# A nanobody on the helical face of a DUF2508 protein

The binder covered a mostly helical surface of a DUF2508 family protein from Bacillota, where charged residues lay among aliphatic and aromatic ones, along with a loop near the end of the chain. Binding effects in this review, like the structures behind them, were computed rather than measured.

Target sequence, possibly one domain of the protein: MLVFGLSQPKNEKEIERKALLKALRQAEHEMDVALSYFHESTDPEIIDHAIYLMEAAKKKYSYFLKKARQENLFTS

Starting nanobody: QVQLVESGGGLVQVGGSLRLSCVVSGSVSNLGPMGWYRQAPGKRREMVADIARSGVTDYAGSVKGRFTISRDNAKKTSYLQMNNVKPEDTGVYYCRLILDDFYWGQGTQVTVSS

Co-folded model of the target and the binder:
């Protein structure tokens, strides 16, 4: 089976796109988890954890979303 | 299969308002971030607004304070409320969904006239 150069540039960009998609969905999941802590708990230590988790998740989300825009990774 | 259908575009006068909708069809759940982008003739497609599943939003500086993005997760729909529109808001508006890939709608034309 012959492998042409057509697949190599697309394959590298596709790997980057997949990694970015995973990172964005993970950050979004972490925001969902933080929200569930706010809704389900009255323990101040758990609520403190949720505050830090939400802040960190928002930063991660914003970073990777900005990266996707800067690197034009929304197109396949 | 996943499809995005935009609606609500059309002609609007400077200073007016318009509401765009984007409905996601298909057997999908737990939709990820949704967003609105626009493309004017001869320009690159640019981000307008983004909203995470959690409700966290982000806006392009040129539309902040005038446009509002929202979503209804039960209806699998995002909305872009465009207020106080300007001529530079003219363009094709595209809905974007992040899921297992990036999905785009076909676009809806918005034309701002004086």
């Amino acid at each position: 089976m012959l492998v042409f150069g057509l697949s190599q540039p697309k394959n590298e960009k596709e790997i980057e796109r997949k990694a970015l998609l995973k990172a964005l969905r993970q950050a979004e999941h972490e925001m969902d988890v933080a929200l569930s802590y706010f809704h389900e708990s009255t323990d101040p230590e758990i609520i403190d954890h949720a505050i830090y988790l939400m802040e960190a998740a928002k930063k991660k989300y914003s970073y990777f979303l900005k990266k996707a825009r800067q690197e034009n990774l929304f197109t396949s | 299969q996943v499809q995005l259908v935009e609606s609500g575009g059309g002609l609007v006068q400077v200073g007016g308002s318009l509401r765009l909708s984007c409905v996601v069809s298909g057997s999908v759940s737990n939709l990820g971030p949704m967003g609105w982008y626009r493309q004017a003739p001869g320009k690159r497609r640019e981000m307008v607004a983004d909203i995470a599943r959690s409700g966290v939003t982000d806006y392009a500086g040129s539309v902040k304070g005038r446009f509002t993005i929202s979503r209804d997760n039960a209806k699998k729909t995002s909305y872009l409320q465009m207020n106080n529109v300007k001529p530079e808001d003219t363009g094709v508006y595209y809905c974007r969904l992040i899921l297992d890939d990036f999905y785009w709608g076909q676009g809806t034309q918005v034309t701002v006239s004086s």

Numbering runs sequentially along each chain, not by an antibody scheme. All mutations were in the binder, and each variant was built on and compared with the running best, initially the starting nanobody.

## CDR2 and CDR3 at the edges of the site

Arg53→Tyr, Asp101→Glu and Phe102→Gly made predicted binding much weaker. Arg53 had packed against target Glu28 and hydrogen-bonded to it through the backbone. Asp101 had formed a salt bridge with target Arg17, while Phe102 had rested on target Arg17, Leu21, Leu73 and Phe74. The variant had no reliable pose. Losing both a positive charge beside an acid and a large nonpolar side chain was a plausible cause.

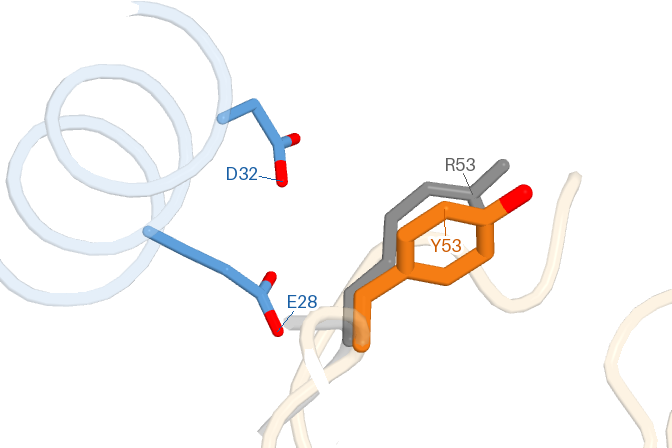
Arg53→Tyr, overlaid on the earlier pose near target Glu28 and Asp32, with the old side chain gray, the new one orange and target residues blue. In every panel, a dashed line is a polar contact in that particular model; the text goes by what most predictions agree on, which may be fewer bonds.

Asp58→Ser with Arg96→Gln, set against the running best, was predicted to bind more strongly. Asp58 had paired with target Arg69 and Arg96 had leaned on target Phe74, but neither replacement kept a steady contact. Binder Trp104 also left target Phe74, while binder Pro33 and Ile98 gained target Leu24. These contacts did not readily explain the gain. Both mutations were carried forward.

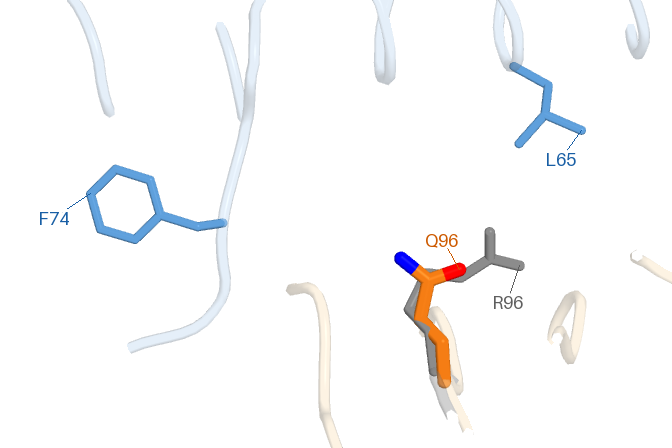
Arg96→Gln, with target Leu65 and Phe74.

## Around target Met31, Tyr61 and Phe74

The variant with Asn30→Ile, Ala52→Leu and Ser54→Tyr behaved in the model as a severely compromised binder. Ile30 lacked Asn30's backbone hydrogen bond to target Arg25. Leu52 added target Met31 to alanine's contact with target Tyr61. Tyr54 reached target Leu35 and hydrogen-bonded to target Asp32, both only grazed by serine. However, the pose shifted and binder Arg53 lost target Glu28, which may have outweighed the new contacts.

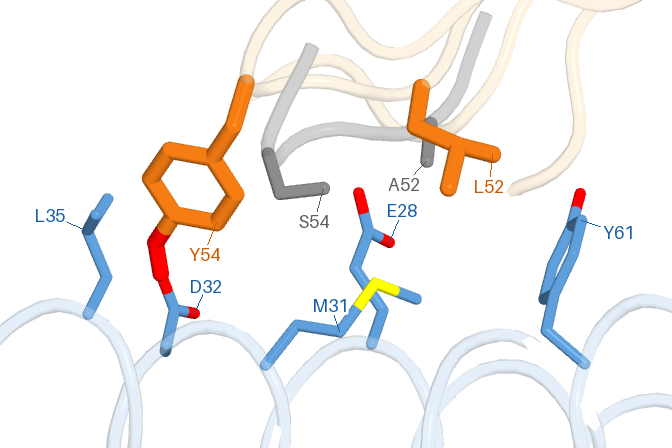
Ser54→Tyr and Ala52→Leu, with target Glu28, Met31, Asp32, Leu35 and Tyr61.

Val56→Phe with Phe102→Val improved predicted affinity. In the running best, Val56 had packed only on target Lys58. Phenylalanine also covered target Met31 and Tyr61, whose nonpolar surfaces suit an aromatic ring. Val102 kept target Leu21 and exchanged target Ala68 for Phe74, which binder Ile98 now reached too. Better packing at either site could have accounted for the gain, and both mutations were kept.

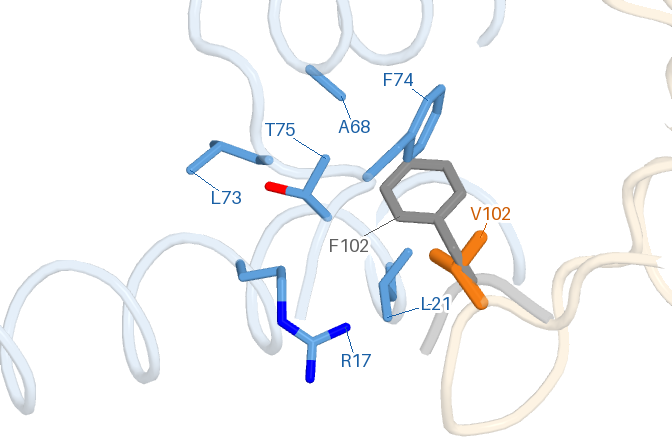
Phe102→Val, with target Arg17, Leu21, Ala68, Leu73 and Phe74.

For Pro33→Gln with Gln96→Asp, the computed binding outlook was strongly negative. Pro33 had packed on target Glu28 and Tyr61. Glutamine kept the tyrosine and made a backbone hydrogen bond to Glu28, while position 96 still only brushed target Phe74. Binder Arg53 lost its salt bridge to target Glu28, and binder Asn30 its bond to target Arg25, so the cost may have been indirect.

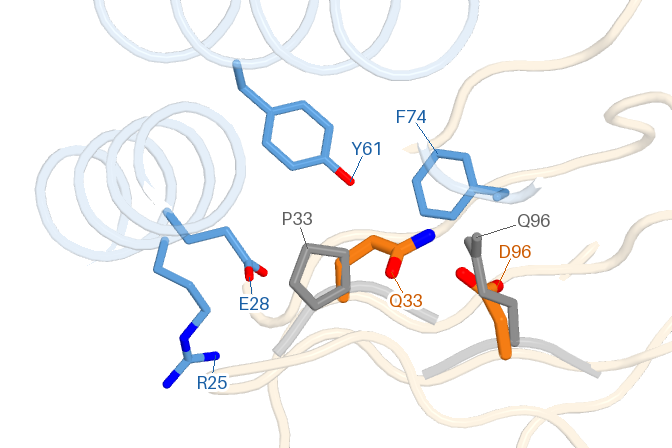
Pro33→Gln and Gln96→Asp, with target Arg25, Glu28, Tyr61 and Phe74.

Ser54→Leu with Gln96→Thr made modelled binding weaker. Leu54 extended serine's packing on target Met31 to Leu35, and Thr96 gave up a marginal contact with target Phe74. Binder Phe56 lost target Tyr61, however, and binder Ala52 lost target Glu28. The larger residue at 54 perhaps unsettled its neighbours.

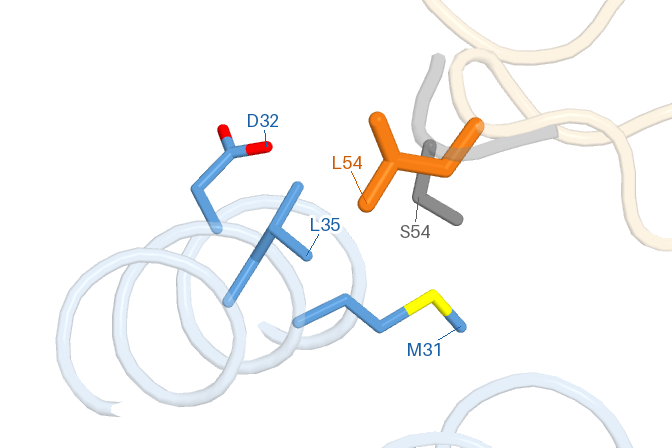
Ser54→Leu, with target Met31, Asp32 and Leu35.

## CDR2 and neighbouring loops over target Glu28 and Lys58

Against the running best, Ala52→Tyr with Arg53→Tyr was predicted to be far weaker. Ala52 had sat against target Glu28 and Tyr61. Arg53, though close to the like charge of target Arg25, had formed salt bridges with both target Glu28 and Asp32. No dependable pose emerged, possibly because neutral tyrosine could not replace those ion pairs.

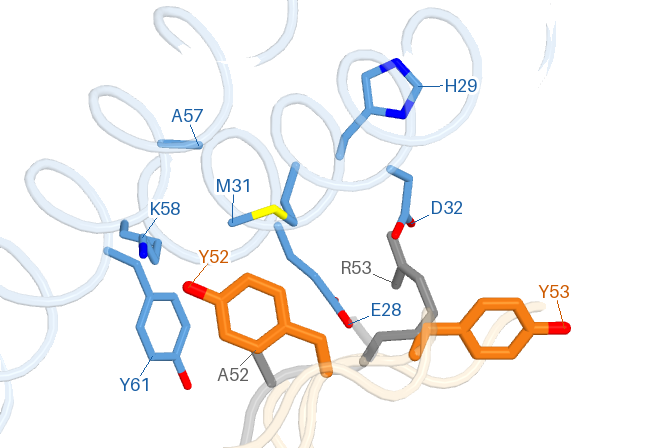
Ala52→Tyr and Arg53→Tyr, with target Glu28, Met31, Asp32, Lys58 and Tyr61.

The variant carrying Arg53→Ile and Phe56→Ala was modelled as a much poorer binder. It removed the charge facing target Glu28 and Asp32 as well as the ring covering target Met31, Lys58 and Tyr61. Its placement was uncertain, and either loss could have been responsible.

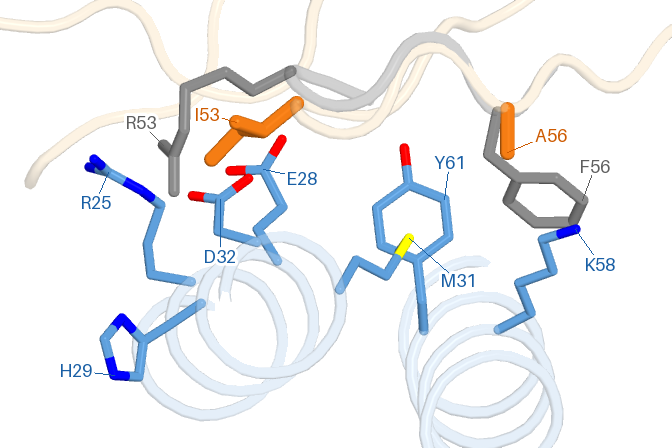
Arg53→Ile and Phe56→Ala, overlaid on the earlier pose, with target Glu28, Met31, Asp32, Lys58 and Tyr61.

Ala52→Glu with Phe56→Asp sharply weakened predicted affinity. Both original residues had packed on target Tyr61, and the variant could not be placed with confidence. Carboxylates probably suited this site poorly, as Glu52 would approach acidic target Glu28 and Asp56 would replace a broad nonpolar contact.

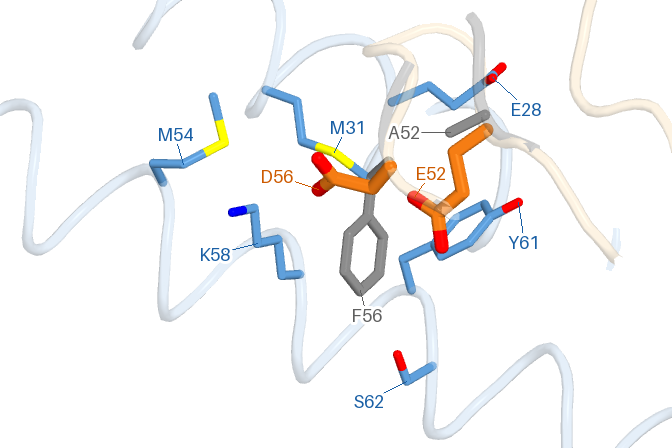
Ala52→Glu and Phe56→Asp, overlaid on the earlier pose, with target Glu28, Met31, Lys58 and Tyr61.

With Arg53→Tyr, Ser54→Lys and Phe56→Trp, the predicted outlook was very unfavourable. Tyr53 only skimmed target Arg25 and Glu28. Lys54 left target Met31 for Glu28 and a salt bridge with Asp32, and Trp56 added target Ala57 to phenylalanine's contacts. The pose moved, and binder Ile98 lost target Phe74. A positive charge one position along apparently did not substitute for Arg53 in this combination.

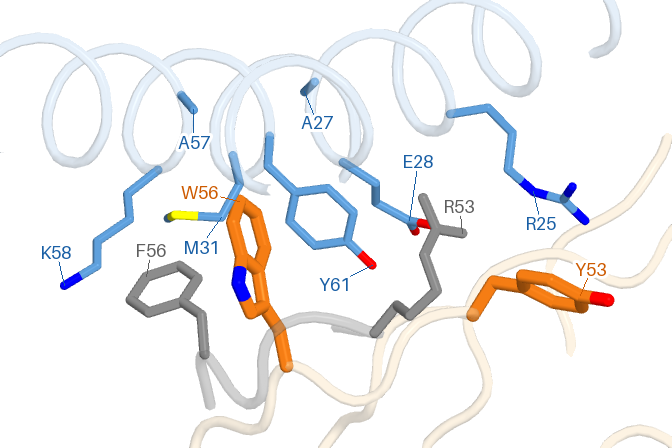
Phe56→Trp and Arg53→Tyr, with target Arg25, Glu28, Met31, Ala57, Lys58 and Tyr61.

Arg53→Lys with Asp100→Leu made computed binding weaker. Lys53 kept the packing and backbone bond to target Glu28 but neither salt bridge. Leu100 made a backbone hydrogen bond to target Lys18, whereas aspartate had hardly touched target Leu21 and Arg25. Arginine's broader guanidinium group may have engaged the two acids better than lysine's single amine.

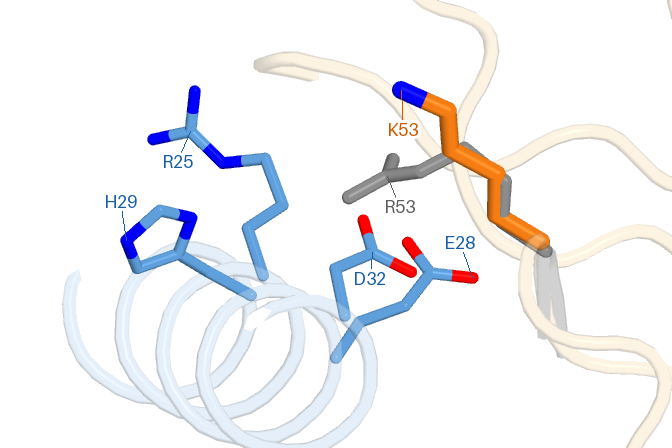
Arg53→Lys, with target Arg25, Glu28, His29 and Asp32.

## The three CDRs between target Arg25 and Leu65

Compared with the running best, Gly32→Asn, Phe56→Thr and Leu99→Phe gave far weaker predicted binding. Gly32 and Leu99 had only glancing contacts around target Arg25, so the clearest loss was Phe56's packing on target Met31, Lys58 and Tyr61. There was no trustworthy pose, though, and similarly sized valine had served at 56 earlier, so the other two mutations may have mattered as well.

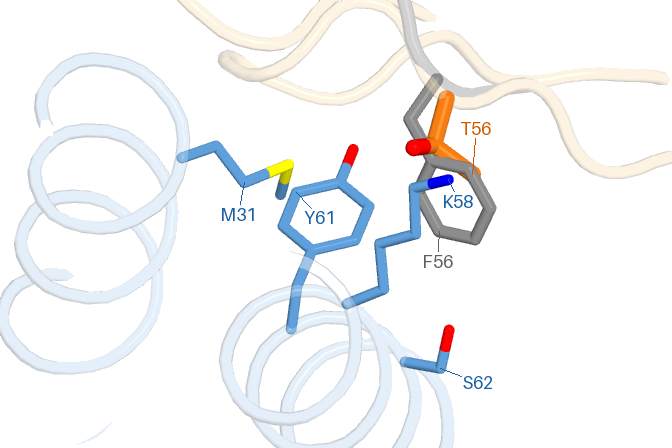
Phe56→Thr, overlaid on the earlier pose, with target Met31, Lys58, Tyr61 and Ser62.

The variant with Pro33→Leu, Ala52→Arg and Asp100→Tyr behaved computationally as an improved binder. Leu33 kept target Tyr61 and traded target Glu28 for Leu65, a better match for a hydrocarbon side chain. Arg52 also left Glu28, packing on target Tyr61 and Ser62 and hydrogen-bonding to Ser62 and the backbone of target Lys58. Tyr100 packed on target Arg25, which aspartate had only grazed, and binder Leu99 gained a backbone bond to that arginine. Any of these could have helped, and all three mutations were carried forward.

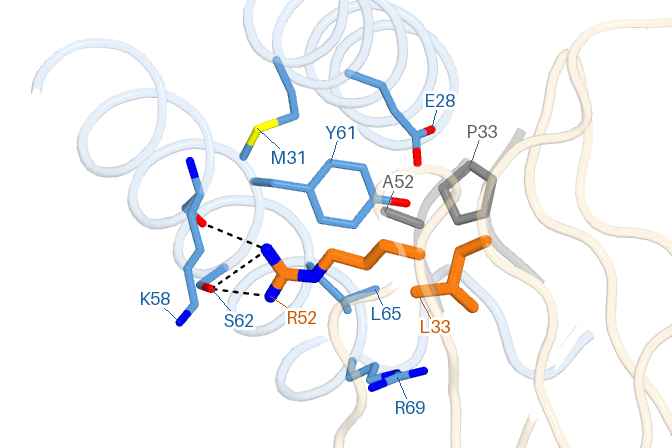
Ala52→Arg and Pro33→Leu, with target Glu28, Lys58, Tyr61, Ser62 and Leu65.

Arg53→Lys with Ser54→Lys lowered expected affinity. Lys53 retained a salt bridge to target Asp32 but lost the backbone bond to target Glu28. Lys54 moved from target Met31 to Leu35 and Asp32, adding a salt bridge. Binder Arg52 abandoned target Ser62 to pair with Glu28. The added ion pairs seemingly did not repay the lost contacts.

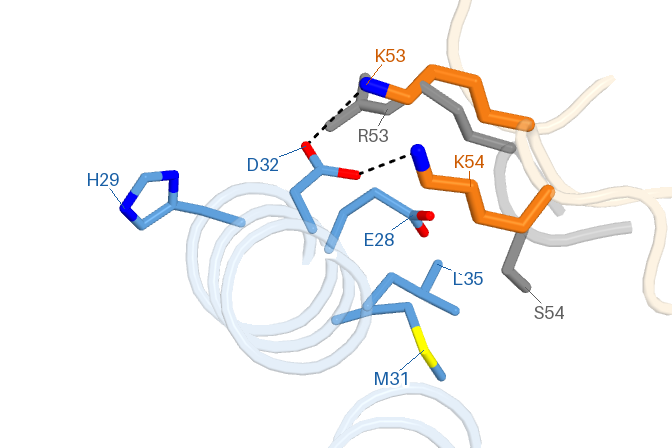
Ser54→Lys and Arg53→Lys, with target Glu28, Met31, Asp32 and Leu35.

For Leu99→Glu with Val102→Trp, the modelled outlook was strongly negative. Leu99 had bonded to target Arg25 through its backbone, and Val102 had packed on target Phe74. No credible pose was found, leaving the cause unclear. Bulk at 102 was not a sufficient explanation, since phenylalanine had fitted there earlier.

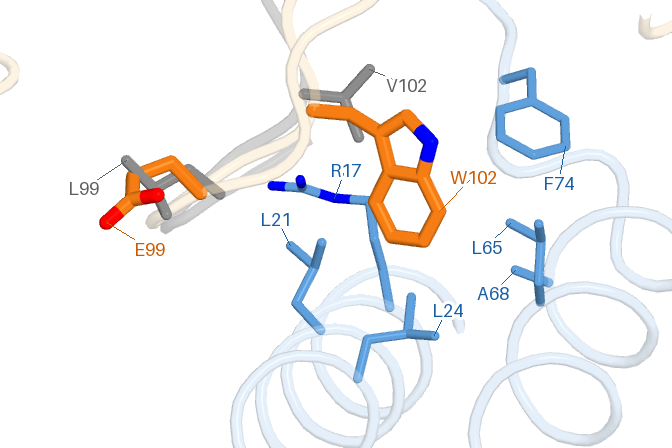
Val102→Trp and Leu99→Glu, with target Arg17, Leu21, Leu24, Leu65 and Phe74.

Gly32→Asp, Phe56→Tyr and Leu99→Gly made predicted binding weaker. Tyr56 matched phenylalanine's packing on target Met31 and Lys58. Asp32 pressed against the like-charged target Glu28, which glycine had only brushed, and Gly99 lost the backbone bond to target Arg25. Binder Arg52 again left target Ser62 for Glu28. Charge repulsion and a looser CDR3 were both plausible causes.

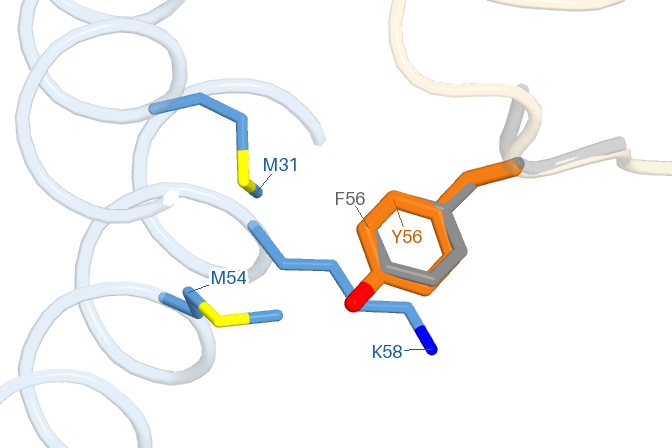
Phe56→Tyr, with target Met31, Met54 and Lys58.

## What the target wants from a binder

The best design overall carried Pro33→Leu, Ala52→Arg, Val56→Phe, Asp58→Ser, Arg96→Gln, Asp100→Tyr and Phe102→Val. It was predicted to bind far better than the starting nanobody, with a confidently modelled interface.

Final sequence: QVQLVESGGGLVQVGGSLRLSCVVSGSVSNLGLMGWYRQAPGKRREMVADIRRSGFTSYAGSVKGRFTISRDNAKKTSYLQMNNVKPEDTGVYYCQLILYDVYWGQGTQVTVSS

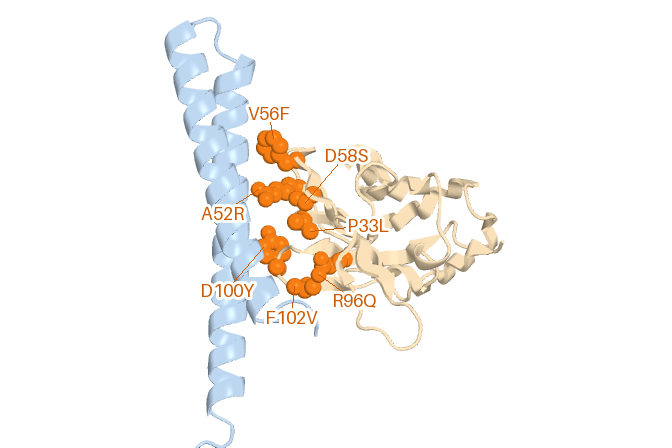
The final complex, with the target pale blue, the binder pale orange and side chains that differ from the start as orange spheres.

No mutation was tested alone, so preferences at single positions remained inferences. The predictions most consistently favoured arginine at binder position 53, facing target Glu28 and Asp32. Every variant that replaced it fared worse, even with lysine. They also favoured a small serine at 54 and phenylalanine at 56 over target Met31 and Lys58. Beside target Tyr61, they favoured leucine at 33, which reached Leu65, and a long hydrogen-bond donor, arginine, at 52, which reached Ser62.

In CDR3, the favoured design placed aliphatic Ile98 and Val102 on target Phe74, and Tyr100 and the Leu99 backbone on target Arg25. Binder Asp101 paired with target Arg17, while binder Asp50 and Tyr37 held target Arg69.

The predictions argued against larger residues at binder position 54, small or polar ones at 56, and new acids at 32 or 52 near target Glu28. Extra local contacts were not favoured when they came at the expense of those made by binder Arg52 and Arg53.